Picture a small helical protein with a nanobody resting against one side of it. The target is the exodeoxyribonuclease 7 small subunit from Chloroflexota, possibly one domain of it. Structures and outcomes alike are computed, judged from how a model rates each interface, and none is measured.

Target sequence: MGKSREPGSLDFEASLTELESIVSKLENNQLSLQESLQLYKRGELLSKRCNQLLDEAELQIDEQFSSDE

Starting design, a nanobody: EVQLVESGGGLVQTGGSLRLSCTASGSDVIFVWMGWYRQVPGTQYELVAGITYRGRTRYEDSVKGRFTISRDNAKNTLYLQMNSLKPEDTGMYYCAGRDLRTLGTSWGQGTQVTVSS

This is the structural model for those sequences.
Amino acid sequence: MGKSREPGSLDFEASLTELESIVSKLENNQLSLQESLQLYKRGELLSKRCNQLLDEAELQIDEQFSSDE
Amino acid sequence: EVQLVESGGGLVQTGGSLRLSCTASGSDVIFVWMGWYRQVPGTQYELVAGITYRGRTRYEDSVKGRFTISRDNAKNTLYLQMNSLKPEDTGMYYCAGRDLRTLGTSWGQGTQVTVSS
Repeated sequence: MGKSREPGSLDFEASLTELESIVSKLENNQLSLQESLQLYKRGELLSKRCNQLLDEAELQIDEQFSSDE
Repeated sequence: EVQLVESGGGLVQTGGSLRLSCTASGSDVIFVWMGWYRQVPGTQYELVAGITYRGRTRYEDSVKGRFTISRDNAKNTLYLQMNSLKPEDTGMYYCAGRDLRTLGTSWGQGTQVTVSS
């Protein structure tokens, strides 16, 4: 079973970078309504993706929050 | 290779305050979790406070209400505001971070905090 593209930190970094770009465009551009809605929708999907990846990683951390190292 | 560099330690009187900082350098690492640990000589490291990427915190009981952990994800920097310091807070304070991708832990070299009466 070969490893396919991991949705981990690389996918998270790409998603976060694009999300930040979308926010910048929405703040500083005069976009049409249609363009703004498309960017907003894309941003929401990227945010959900980022949160999913963080949820998965944080589950592992809860078991390792102990100071018993 | 990531390096965690602590600063802000020192000598302070009982009741005083210090602010520790820890900055990751030399890498684009994302820490899903970061924390401050302290060590009393001859004992194990104890978690003082921890914080996740999204800001969920956990504190050792003895520091609750006195210490505040925070992080700046854009700068990859961790902070510990220590107020109402007591002699029992004396120790070597270490920054640690857990890599989102590998779940491996990186440690700093430590910064000394000494609280005098």

Residues are numbered sequentially along each chain, not by an antibody scheme. How does the starting design sit? The target offers greasy residues (Phe12, Leu54, Ile61, Phe65) among acidic ones (Glu13, Asp55, Glu58, Asp62). In the binder's CDR1, Ile30 lies on Phe12, and Trp33 covers Ile61 and Phe65. In CDR2, Tyr53 rests on Phe12 and Leu54, while Arg54 and Arg56 meet the acids. In CDR3, Arg98, Leu100 and Leu103 reach Ile61, Phe12 and Gln60. The starting design is the first working design.

Does changing valine 32 to isoleucine, arginine 54 to glycine and arginine 101 to alanine give this binder better predicted affinity than the working design has? Val32, in CDR1, packs against the target's Ala57 and Ile61. Arg54 hydrogen-bonds to Asn51, lies on Leu54 and forms salt bridges with Asp55 and Glu58. Arg101, in CDR3, has no steady contact. No, the prediction is much poorer affinity, and the working design stays. The model finds no placement it trusts, so there are no new contacts to read. Glycine has no side chain to answer those acids, a likely part of the loss, though the changes came together.

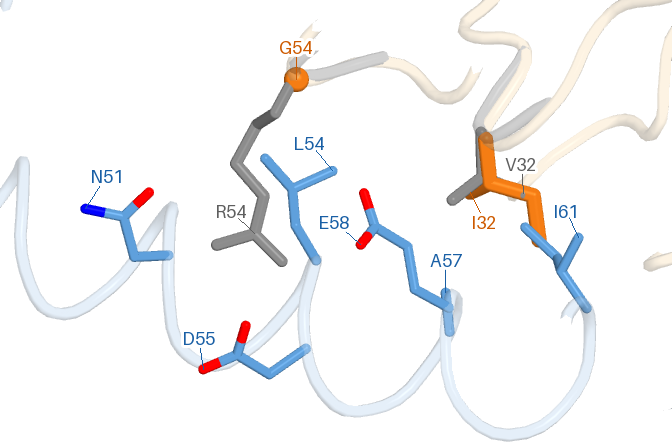
Valine 32 to isoleucine and arginine 54 to glycine, laid onto the earlier pose, with the old side chains gray, the new ones orange and target residues such as Asp55, Glu58 and Ile61 blue. Only one of the repeated predictions is pictured each time, with dashes for its possible hydrogen bonds; a bond that most other predictions lack is treated as absent in the text.

Suppose arginine 54 to phenylalanine and arginine 56 to serine were present. Would this binder be predicted to become a poorer binder of the target? Arg54 holds the contacts just described, and Arg56, also in CDR2, forms a salt bridge with Asp62. Yes, a poorer one, by prediction, and the working design stands. Again the modelled pose is too uncertain to read. Both changes remove positive charge facing acids, which probably hurts; which matters more is unresolved.

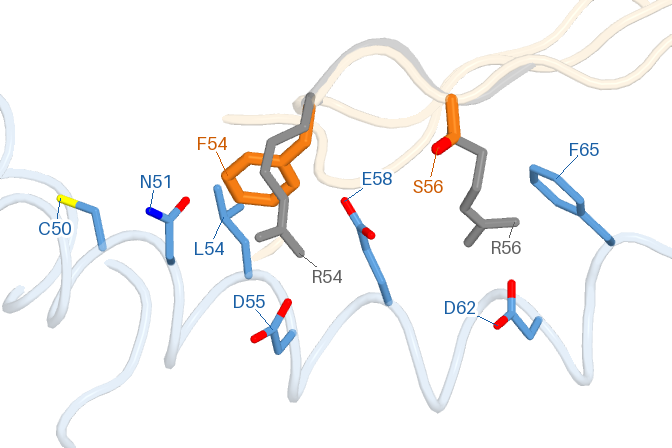
Arginine 54 to phenylalanine and arginine 56 to serine, laid onto the earlier pose, near the target's Asn51, Asp55, Glu58 and Asp62.

True or false: tryptophan 33 to glutamine with tyrosine 53 to phenylalanine would cost the binder some of its predicted binding? Trp33 packs on Ile61 and Phe65; Tyr53 on Phe12 and Leu54. True, and the predicted loss is large, so neither change is kept. No reliable contacts replace the old ones. Glutamine is polar and lacks an aromatic ring, so it probably suits greasy Ile61 and Phe65 less well, but the pair was never separated.

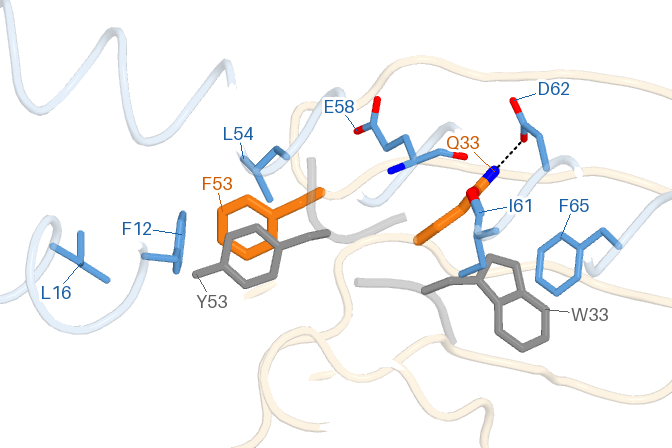
Tryptophan 33 to glutamine and tyrosine 53 to phenylalanine, near the target's Phe12, Leu54, Ile61 and Phe65.

Can aspartate 28 to asparagine and arginine 101 to lysine be regarded as beneficial for engagement of the target? Asp28, in CDR1, makes only marginal contact with Glu13, and Arg101 still touches nothing steadily. Yes, they are predicted to be beneficial, and both carry forward into the working design. Lys101 now lies against Asp11 and forms a salt bridge with it, while Asn28 stays marginal. Elsewhere Leu103 gains Ala57 and Arg58 loses Phe65. Asparagine removes a negative charge near Glu13, which may help. Why lysine finds Asp11 when arginine, equally positive, did not is something the contacts leave open.

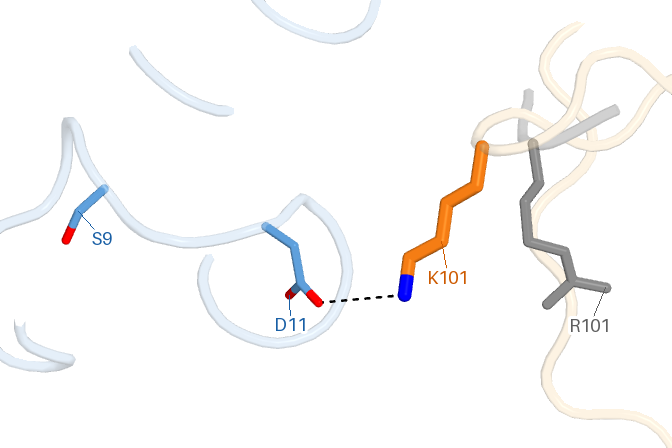
Arginine 101 to lysine, near the target's Ser9 and Asp11.

Is the target predicted to be bound less tightly after arginine 98 to lysine and leucine 100 to isoleucine? Both sit in CDR3, Arg98 packing on Ile61 and Leu100 on Phe12 and Leu54. No, about equally tightly, by prediction, and the working design is left as it was. Lys98 and Ile100 keep those same contacts. Each change preserves the character of its side chain, positive in one case and greasy in the other, which probably explains the tie.

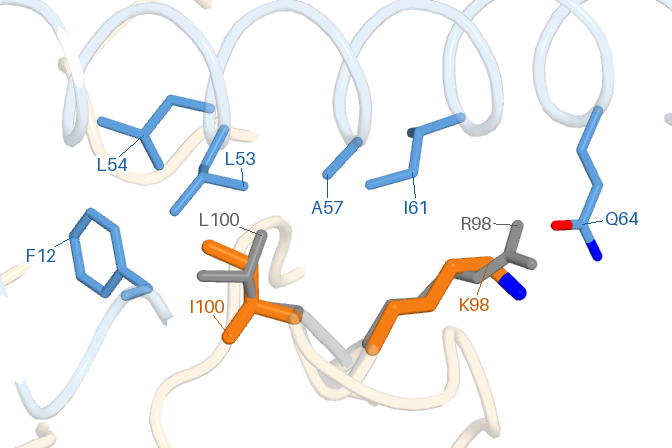
Arginine 98 to lysine and leucine 100 to isoleucine, near the target's Phe12, Leu54, Ile61 and Gln64.

Valine 32 to alanine plus arginine 98 to lysine: keep or toss, binding-wise? In the working design Val32 packs on Ala57, and Arg98 on Ile61. Keep; binding is predicted to improve, and both changes join the working design. Ala32 only grazes Ala57 and Ile61, Lys98 keeps Ile61 and adds a hydrogen bond to Gln64, and framework Leu47 regains Phe65. The smaller alanine may relieve crowding, though this pair does not isolate it.

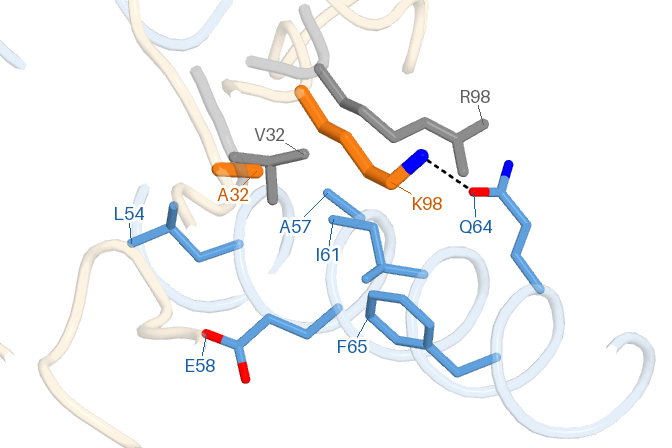
Valine 32 to alanine and arginine 98 to lysine, near the target's Ala57, Ile61, Gln64 and Phe65.

Does changing alanine 32 back to valine, lysine 101 back to arginine and leucine 103 to glycine give better predicted affinity than the working design has? Ala32 makes its light contact; Lys101 forms salt bridges with Asp11 and Glu13; Leu103, in CDR3, packs on Ala57, Gln60 and Ile61. No, far poorer affinity is predicted, and the working design holds. No dependable pose emerges. Glycine leaves nothing to cover Ile61 from position 103, a plausible cause among several.

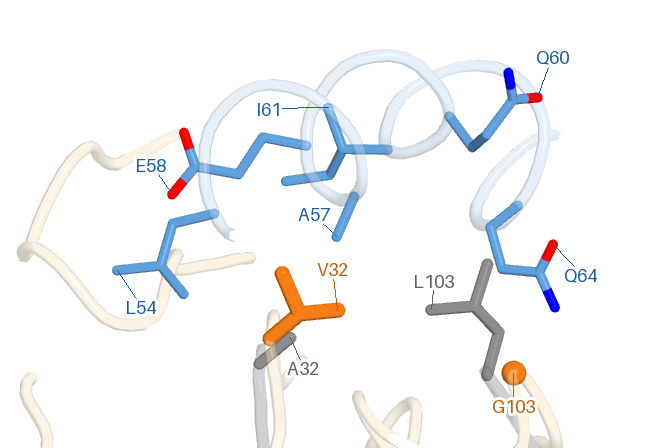
Alanine 32 to valine and leucine 103 to glycine, near the target's Ala57, Gln60 and Ile61.

Suppose leucine 100 to threonine and leucine 103 to alanine were present. Would this binder be predicted to become a poorer binder? Leu100 packs on Phe12 and Leu54, Leu103 on Ala57, Gln60 and Ile61. Yes, a much poorer one, by prediction, so the working design is unchanged. The new contacts cannot be read with confidence. Both replacements are smaller, and together they probably leave greasy target surface uncovered.

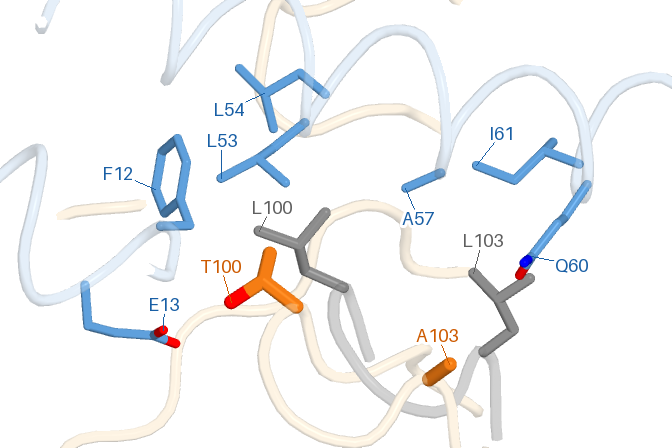
Leucine 100 to threonine and leucine 103 to alanine, near the target's Phe12, Leu54, Ala57 and Ile61.

True or false: threonine 52 to serine with arginine 54 to glycine would cost the binder some of its predicted binding? Thr52, in CDR2, packs on Glu58, and Arg54 keeps its ties to Asn51, Leu54, Asp55 and Glu58. True, a great deal is predicted to be lost, and both changes are dropped. The model commits to no pose. Losing the arginine's charge is the likelier culprit, since serine is a modest trim, but that remains an inference.

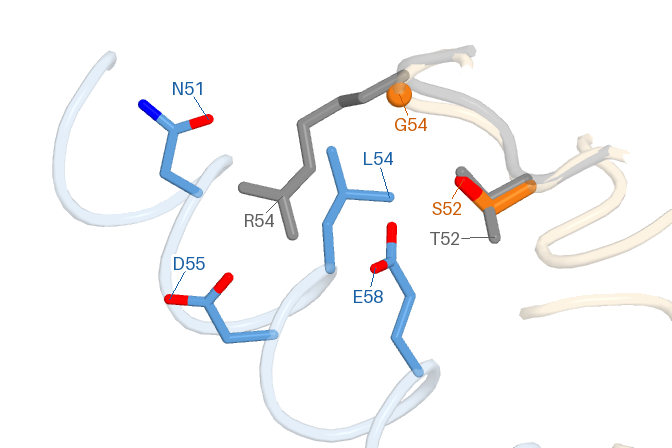
Threonine 52 to serine and arginine 54 to glycine, laid onto the earlier pose, near the target's Asn51, Leu54, Asp55 and Glu58.

Can tyrosine 53 to tryptophan and leucine 100 to phenylalanine be regarded as beneficial for engagement of the target? Both old residues pack on Phe12 and Leu54. No, they are predicted to be strongly detrimental, and the working design stays. No trusted contacts follow. Two bulkier side chains aimed at the same patch may simply not fit.

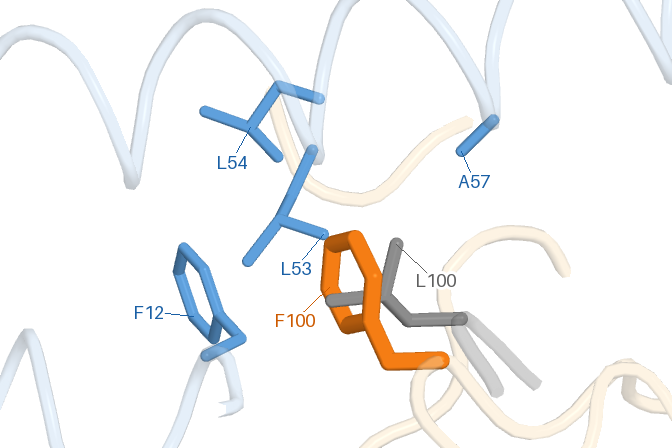
Leucine 100 to phenylalanine, near the target's Phe12, Leu53, Leu54 and Ala57.

Is the target predicted to be bound less tightly after arginine 54 to glycine and lysine 98 to arginine? Arg54 has its usual partners, and Lys98 packs on Ile61 and hydrogen-bonds to Gln64. Yes, far less tightly, by prediction, and neither change is adopted. The pose is again unreadable. Arginine at 98 keeps the positive charge and served in earlier working designs, so suspicion falls on glycine 54, without proof.

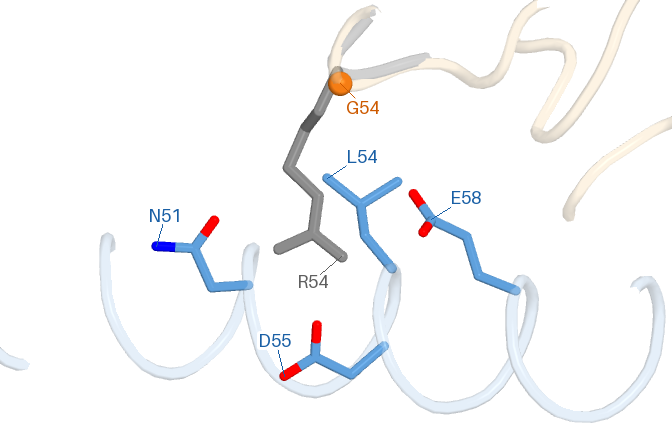
Arginine 54 to glycine, laid onto the earlier pose, near the target's Asn51, Leu54, Asp55 and Glu58.

Tyrosine 53 to tryptophan, arginine 54 to valine and leucine 100 to tyrosine: keep or toss, binding-wise? Tyr53 and Leu100 share Phe12 and Leu54, while Arg54 serves the acids beside them. Toss; binding is predicted to worsen greatly, and the working design survives intact. Nothing reliable can be said of the new contacts. Valine cannot pair with Asp55 or Glu58, one probable reason among the combined changes.

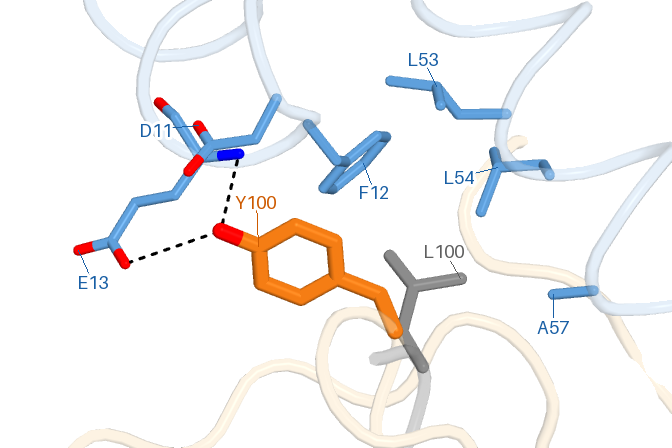
Leucine 100 to tyrosine, near the target's Phe12, Glu13, Leu54 and Ala57.

Does changing arginine 54 to serine, lysine 98 to leucine and lysine 101 to leucine give better predicted affinity than the working design has? Arg54 and Lys101 form salt bridges, the latter with Asp11 and Glu13; Lys98 touches Ile61 and Gln64. No, much poorer affinity is predicted, and the working design remains. No settled pose appears. All the changes remove positive charge before an acidic surface, which likely tells against them collectively.

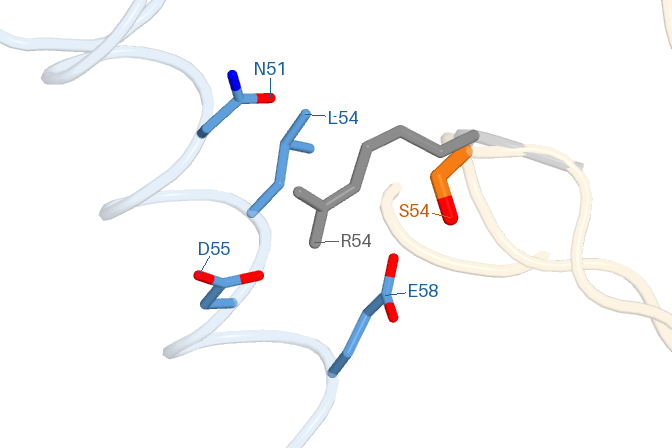
Arginine 54 to serine, laid onto the earlier pose, near the target's Asn51, Leu54, Asp55 and Glu58.

Suppose isoleucine 30 to leucine and tyrosine 53 to histidine were present. Would this binder be predicted to become a poorer binder? Ile30, in CDR1, packs on Phe12 and Glu13; Tyr53 on Phe12 and Leu54. Yes, a far poorer one, by prediction, and the working design is kept. The model offers no firm contacts. Histidine is smaller and more polar than tyrosine, so it may cover the greasy patch less well; leucine's share is unknown.

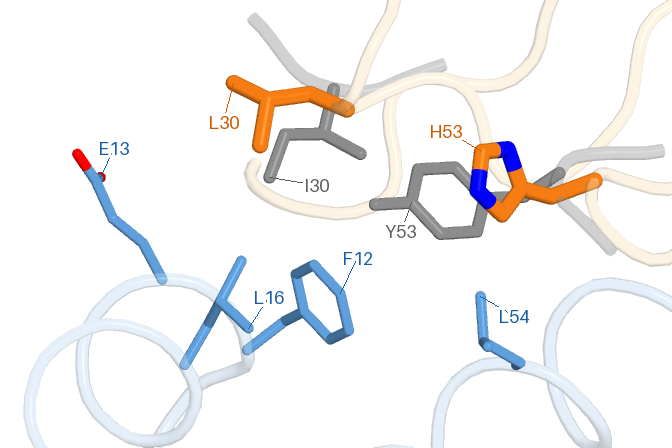
Isoleucine 30 to leucine and tyrosine 53 to histidine, near the target's Phe12, Glu13, Leu16 and Leu54.

True or false: isoleucine 30 to tyrosine, arginine 54 to leucine and lysine 98 to threonine would cost the binder some of its predicted binding? Ile30 covers Phe12 and Glu13, Arg54 its acids, and Lys98 Ile61 and Gln64. True, and the predicted loss is large; the working design stands. Its replacement contacts are too uncertain to describe. Leucine is greasy but uncharged, so it probably cannot replace Arg54 beside Asp55 and Glu58.

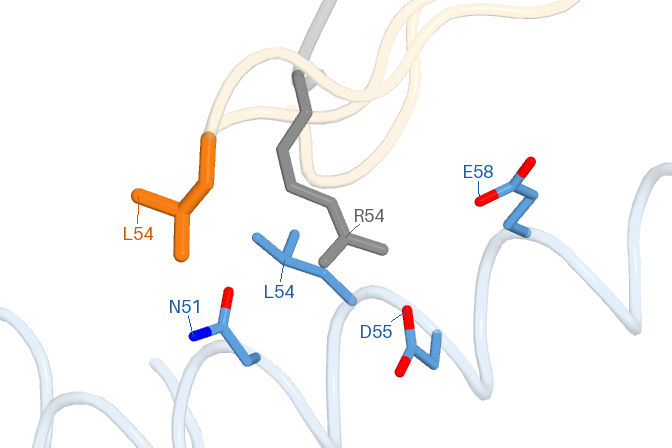
Arginine 54 to leucine, near the target's Asn51, Leu54, Asp55 and Glu58.

Can isoleucine 30 to threonine, threonine 52 to valine and leucine 100 to isoleucine be regarded as beneficial for engagement of the target? Ile30 packs on Phe12 and Glu13, Thr52 on Glu58, and Leu100 on Phe12 and Leu54. Yes, they are predicted to be beneficial, and all are carried forward. Thr30 keeps Phe12 and hydrogen-bonds to Glu13 through both its backbone and its side chain. Val52 and Ile100 hold the old contacts, while Lys98 loses Ile61 and Leu103 loses Ala57. Threonine's polar hydroxyl probably suits Glu13 better than isoleucine did, though the credit is shared.

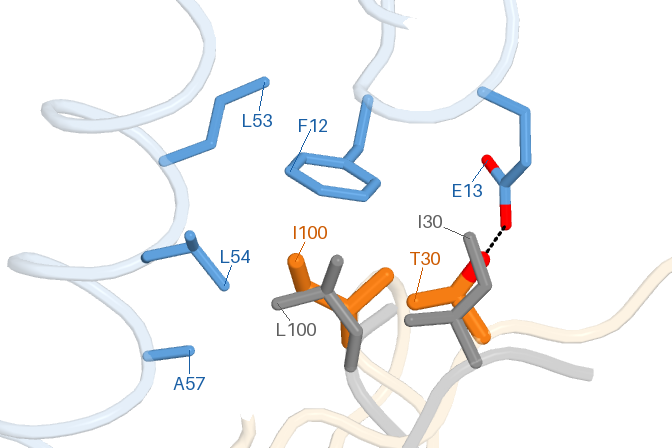
Isoleucine 30 to threonine and leucine 100 to isoleucine, near the target's Phe12, Glu13, Leu54 and Ala57.

That last working design is the best overall, and it is predicted to bind far better than the starting design. It carries Asn28, Thr30, Ala32, Val52, Lys98, Ile100 and Lys101.

Final design: EVQLVESGGGLVQTGGSLRLSCTASGSNVTFAWMGWYRQVPGTQYELVAGIVYRGRTRYEDSVKGRFTISRDNAKNTLYLQMNSLKPEDTGMYYCAGKDIKTLGTSWGQGTQVTVSS

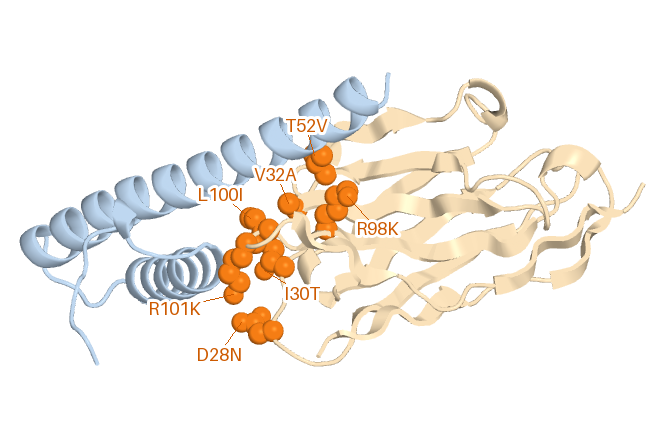
The whole final complex, with the target pale blue, the binder pale orange and the side chains that differ from the start as orange spheres.

So what does this target want from a binder? The predictions favor a positive charge facing its acids. Arg54 is the clearest case: glycine, phenylalanine, valine, serine and leucine all came with predicted losses, though never alone. Arg56 meets Glu58 and Asp62, and Lys101 meets Glu13; keeping both charges looks wise.

The greasy patches want matching cover. Trp33 lies on Ile61 and Phe65, and Tyr53 on Phe12 and Leu54; every replacement tried at either came with a predicted loss. Position 100 accepts leucine or isoleucine, whereas threonine and larger aromatics appeared only in losing combinations. Leucine is the safe choice at 103, where glycine and alanine fared badly in company.

Around the edges, the predictions lean toward small alanine at 32, threonine at 30 beside Glu13, and lysine at 98 near Gln64, where arginine also served. Avoid stripping charge from the acid-facing positions, trimming the greasy ones, or forcing bulk against Phe12 and Leu54. Since the changes always came in groups, each lesson about a single position is a lead to test.